Minibinder design against a MEDS domain-containing protein

This site on the MEDS domain-containing protein of Steroidobacter denitrificans mixes greasy and polar chemistry. Leucine, isoleucine and alanine side chains lie among arginines, glutamines and serines, across helices, loops and a short stretch of strand. A binder has to cover the nonpolar surface without stranding polar groups away from water or a hydrogen-bond partner. All structures and outcomes here are computed rather than measured, with each effect coming from a comparison of predicted interfaces.

Target sequence: MIRQTITYGFELMNSAHAAHFAQFFETDEALIEAACSYLRDAIDANCTGVALTTMQHRERIETRLNSMGLAPAALAAAYRYITLDAHRALDSFMIDGCPDRQRFHHSMGQLIRQAAARGQPVCVFSEVVPLLAAAGRRRCAVEVEDLWNELTRLYSFTLCCAYPLATFENDENTRARLCALHQPGVQSCI

Starting binder, 63 residues: SREEKREAMKERIDFLLFQYGAEGAEEQLQKMLDALAEASGLSKEEILEIFKEQLAKYEEENA

The binder meets the target through its first two helices. Each variant is made from the running best, initially this starting design, and compared with it. Mutations always refer to the binder.

The first variant is F15Y. In helix 1, F15 rests against target residues Y79, I82, L111 and Q114. The modelled interface deteriorates, and the mutation is dropped. The tyrosine keeps L111 and Q114 and reaches Q110 but leaves Y79 and I82, while the binder's R12 gains a hydrogen bond to Y79. The added hydroxyl probably fits poorly in this partly greasy spot and displaces the ring.

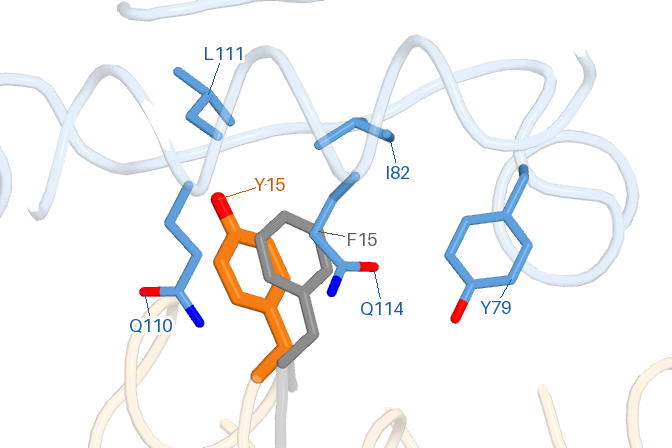
F15Y near target Y79, I82, Q110, L111 and Q114, with the old side chain gray, the new one orange and target residues blue. Only one of the repeated predictions is pictured each time, with dashes for its possible hydrogen bonds; some don't hold up in repeat predictions, and the text doesn't count them.

Q19I replaces a helix 1 glutamine that hydrogen-bonds to the backbone of target T83 and, through its own backbone, to target R88. Computed binding goes down sharply. The variant has no reliable placement on the target, so its contacts cannot be read. Isoleucine lacks the amide needed for the T83 bond, which is a likely cause, and its branched shape also suits a helix less well.

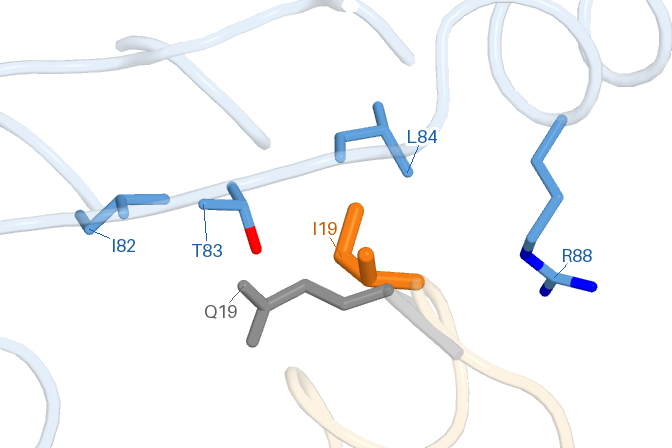
Q19I laid onto the earlier design's pose, near target I82, T83, L84 and R88.

L17N, Q19K, Y20R and G21A together rewrite the end of helix 1 and the adjoining loop. L17 and G21 only graze target R88, Q19 makes the bonds just described, and Y20 lies against target R58 and hydrogen-bonds to T83. The result is a large predicted loss, with no trustworthy pose. New positive charges near the target's arginines may be repelled, and the Q19 amide is gone again, but the individual effects cannot be separated.

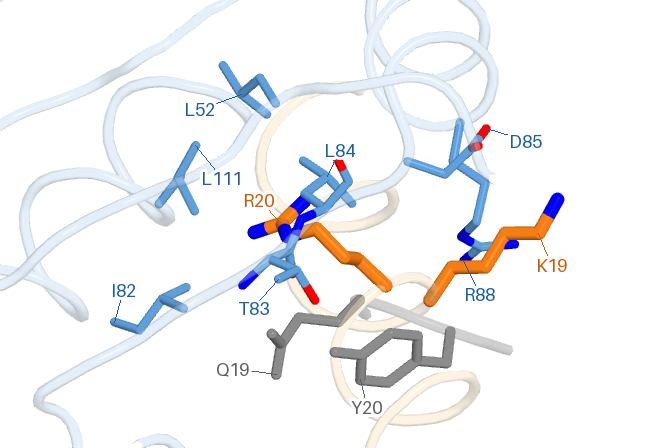
Y20R and Q19K laid onto the earlier design's pose, near target T83, L84, D85 and R88.

Another variant combines R12Q, F15M, F18L and L36Y. In helix 1, R12 lies against target A77 and Y79 and hydrogen-bonds to the backbone of A76 and A77. F15 sits by I82 and L111, and F18 covers L84, S107 and Q110 while its backbone bonds to R88. L36, in helix 2, touches target A77. The modelled interface deteriorates severely, leaving the binding mode uncertain. Methionine and leucine are still hydrophobic, so the flat phenyl rings may matter, though the other mutations could also be responsible.

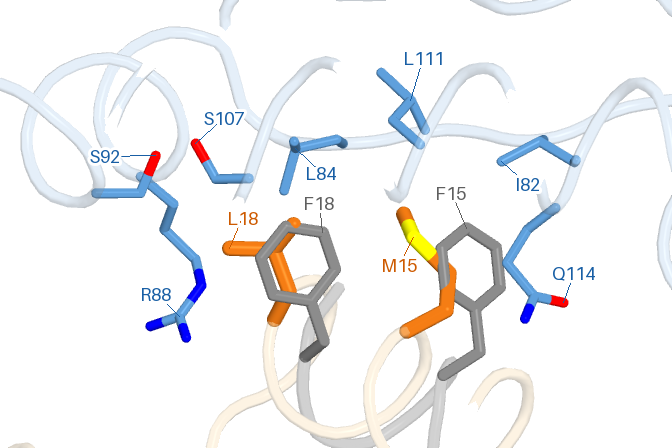
F15M and F18L near target I82, L84, R88, S107 and L111.

R12F, F18S, Q19S and Y20L all fall in helix 1. They replace the arginine at target A76 and A77, the ring on L84, and the glutamine and tyrosine that bond to T83. Computed binding falls steeply, and no convincing complex emerges. Removing hydrogen-bonding groups and aromatic surface at once plausibly leaves too little to position the helix.

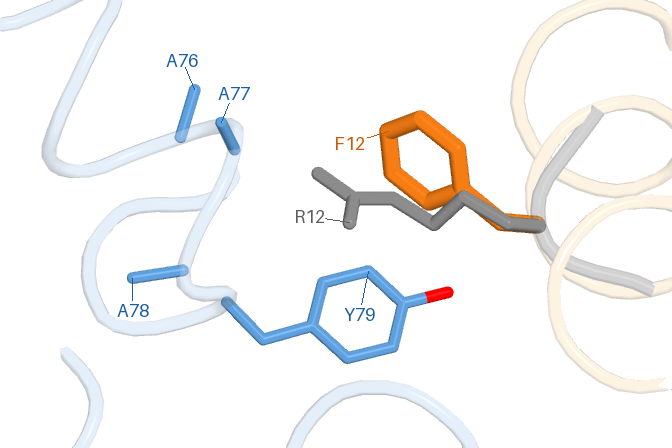
R12F laid onto the earlier design's pose, near target A76, A77, A78 and Y79.

F15V changes only the ring that contacts target Y79, I82, L111 and Q114. The predicted loss is large, and the binder no longer has a well-defined position. Valine is nonpolar but probably too short to span these residues, which suggests that hydrophobicity alone is insufficient here.

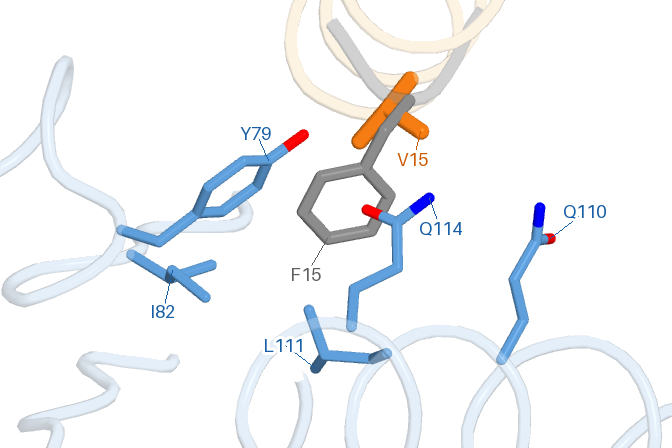
F15V near target Y79, I82, Q110, L111 and Q114.

Next come F15N, F18W, Q19Y and K31I. The first three replace the ring by target I82 and L111, the ring on L84 and the amide bonded to T83, while K31 in helix 2 only brushes target A73. The modelled interface deteriorates greatly, with no dependable pose. A small polar group at 15 could leave greasy surface uncovered, and larger rings at 18 and 19 could crowd the strand, but neither idea is tested alone.

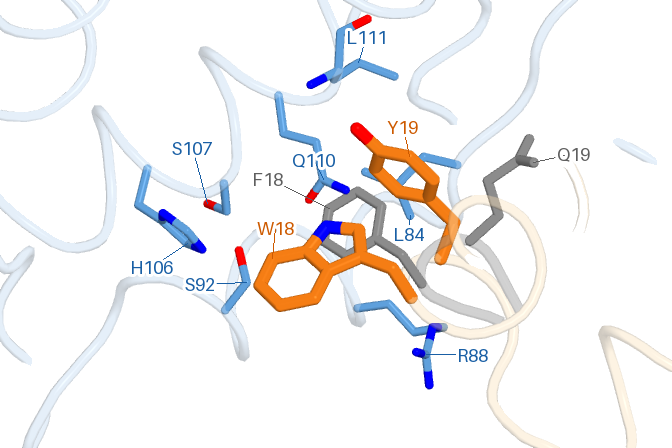
F18W and Q19Y laid onto the earlier design's pose, near target L84, R88, S92 and S107.

Y20W exchanges the tyrosine that leans on target R58 and hydrogen-bonds to T83. The modelled interface improves, and this variant becomes the running best. The tryptophan makes only light contact with R58, T83 and R88. Elsewhere, the binder's F15 picks up target Q110 and F18 picks up S92. Its R12 loses the bond to the A76 backbone, Q28 loses a bond to R58, and M32 leaves A73. The tryptophan's own contacts do not explain the gain, which may come from a shift in how the binder sits.

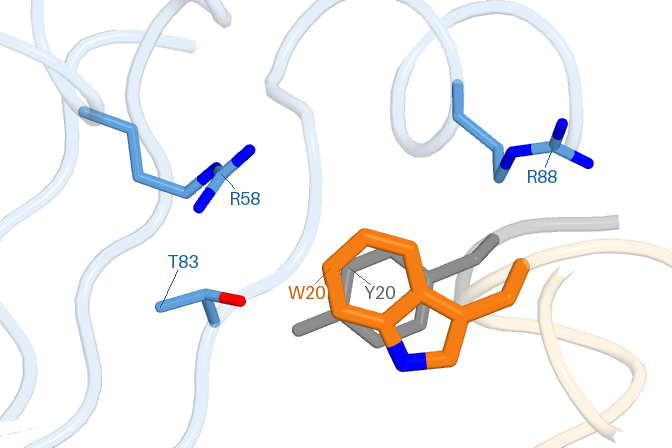
Y20W near target R58, T83 and R88.

F15Y is now made with W20 in place, where F15 contacts target I82, Q110, L111 and Q114. This time computed binding drops a long way, and no reliable pose remains. The hydroxyl seems unwelcome in both backgrounds, perhaps because it lengthens the side chain as well as making it more polar.

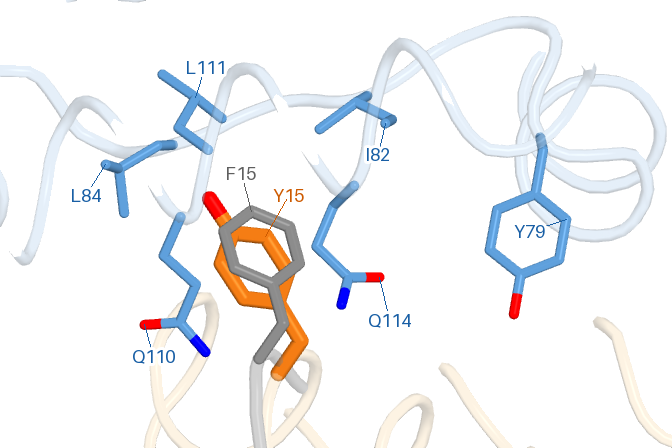
F15Y near target Y79, I82, L84, Q110, L111 and Q114.

M32Q alters a helix 2 residue that rests on target A77. Computed binding is essentially unchanged, and the running best keeps its methionine. Glutamine touches A77 too, suggesting that this contact can be made by a polar side chain of similar length.

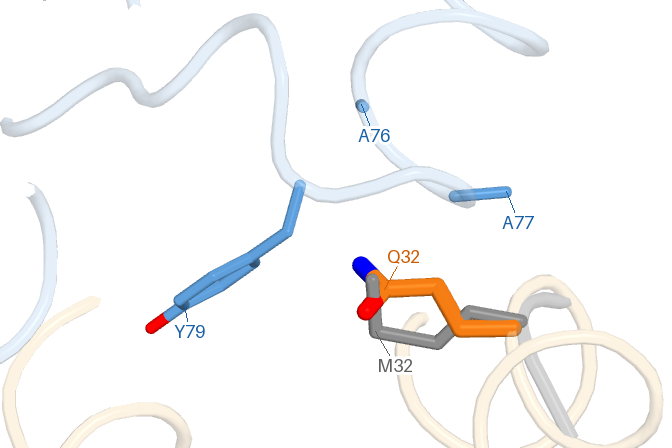
M32Q near target A76, A77 and Y79.

E11L, D14Q, F15Q and G21Y are made together. E11 skims target Q110 and Q114, D14 skims Q110, and the loop residue G21 skims R88, whereas F15 is seated against I82, Q110, L111 and Q114. A large predicted loss follows, and the binder's placement becomes uncertain. Given the single mutations at 15, losing that ring is a reasonable suspect, although the other changes may contribute.

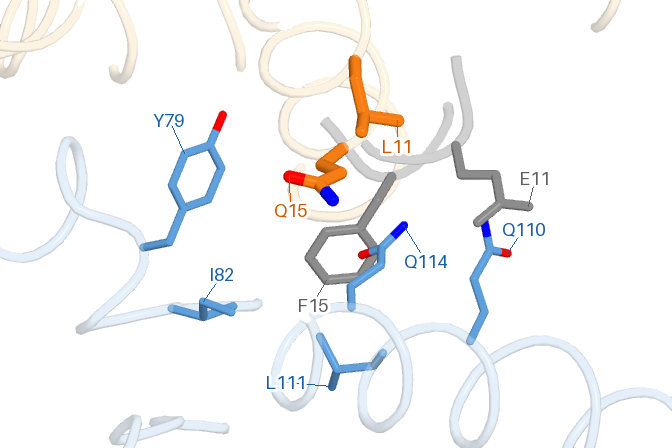
F15Q and E11L near target Y79, I82, Q110, L111 and Q114.

F18N replaces the ring lying across target L84, S92 and S107. The modelled interface deteriorates markedly, and no credible pose is found. Asparagine could in principle bond to the serines, but it is probably too small and polar to replace a phenyl ring over the leucine.

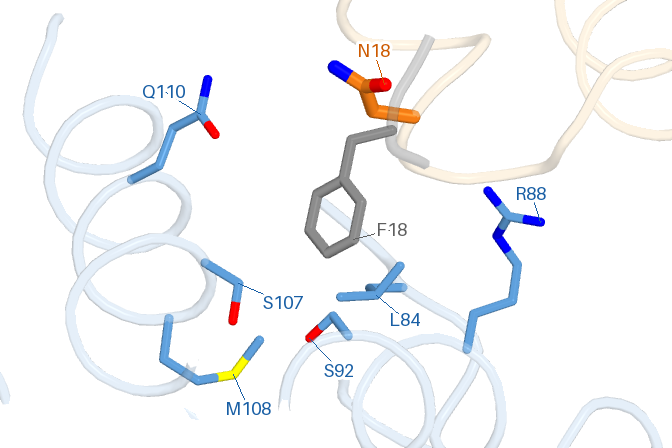
F18N near target L84, R88, S92, S107, M108 and Q110.

E11Y changes a helix 1 glutamate in marginal contact with target Q110 and Q114. Computed binding goes down, so the glutamate stays. The tyrosine only grazes Q114 and apparently finds no surface to settle on. Such faint contacts say little about the cause of the loss.

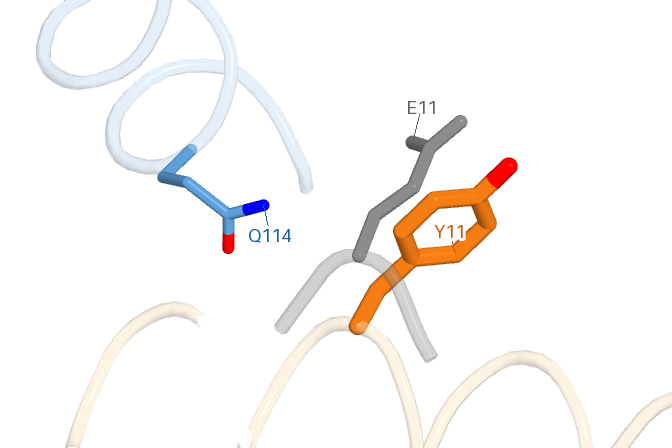
E11Y near target Q114.

F15W enlarges the ring held among target I82, Q110, L111 and Q114. It brings a large predicted loss and no dependable pose. Taken with tyrosine and valine, this suggests a space matched closely to phenylalanine, which the indole probably overfills.

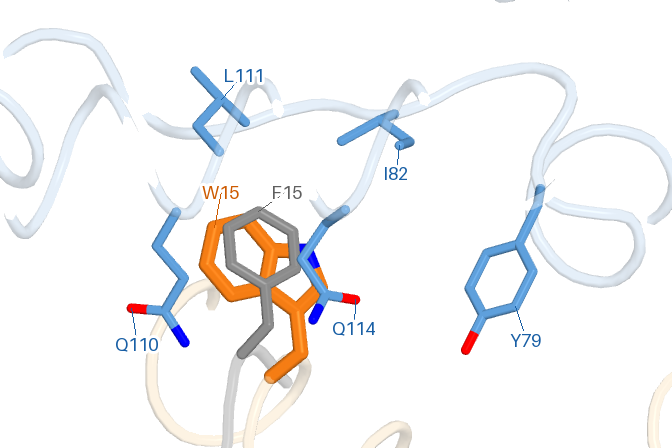
F15W near target Y79, I82, Q110, L111 and Q114.

E11D, W20Y, A35Y and A39E span both helices. E11 lightly touches target Q110 and Q114, and W20 does the same with R58, T83 and R88. In helix 2, A35 just reaches target A77, and A39 has no steady contact. The modelled interface improves greatly, and all four mutations enter the running best. Y35 now lies against target A78 and Y79. The other new residues make only faint contacts: D11 with Q110 and Q114, Y20 with R58 and T83, and E39 with A117. The binder's F18 gains packing against target R88, while Q19 loses its backbone bond to that arginine. The added surface from Y35 is a plausible contributor, but no variant isolates it.

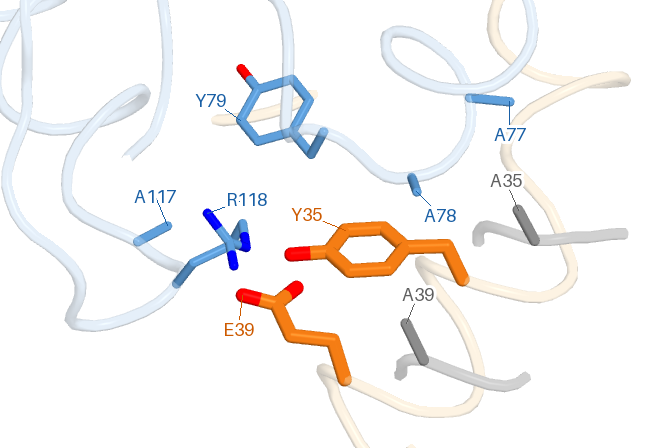
A35Y and A39E near target A77, A78, Y79, A117 and R118.

That variant is the best design overall, with a confidently predicted interface and computed binding far above that of the start. Because position 20 has returned to tyrosine, it differs from the starting binder only by E11D, A35Y and A39E.

Final binder: SREEKREAMKDRIDFLLFQYGAEGAEEQLQKMLDYLAEESGLSKEEILEIFKEQLAKYEEENA

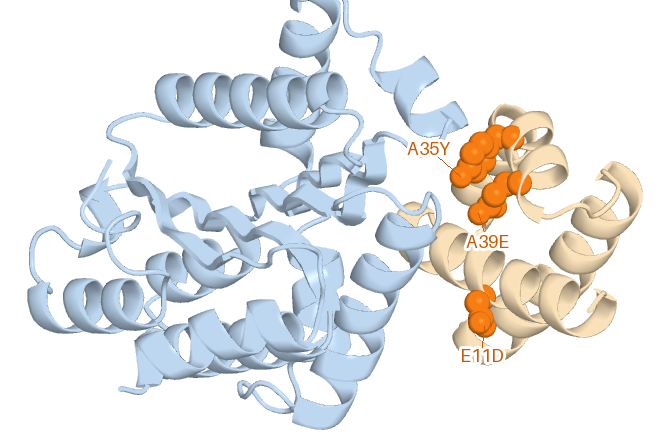
The final complex, with the target pale blue, the binder pale orange and side chains that differ from the start as orange spheres.

The predictions favor a binder anchored by F15, F18 and Q19 on helix 1. Position 15 calls for phenylalanine against target I82, Q110, L111 and Q114, since smaller, larger and hydroxylated replacements all lose computed binding. Position 18 favors a nonpolar ring over target L84, R88, S92 and S107, and position 19 an amide that can bond to the T83 backbone. In the final model, the binder's R12 lies on target Y79 and hydrogen-bonds to Q114, although it is never mutated alone.

On helix 2, the best design places M32 against target A77 and Y79 and Y35 against A78 and Y79. Glutamine is tolerated at 32 in the background tested, and the support for Y35 is shared with its accompanying mutations. Position 20 accommodates tyrosine or tryptophan, and position 11 does better with an acidic residue than with tyrosine. Above all, the predictions argue against changing the ring at 15, putting a small polar residue at 18, or trading the amide at 19 for a branched hydrocarbon.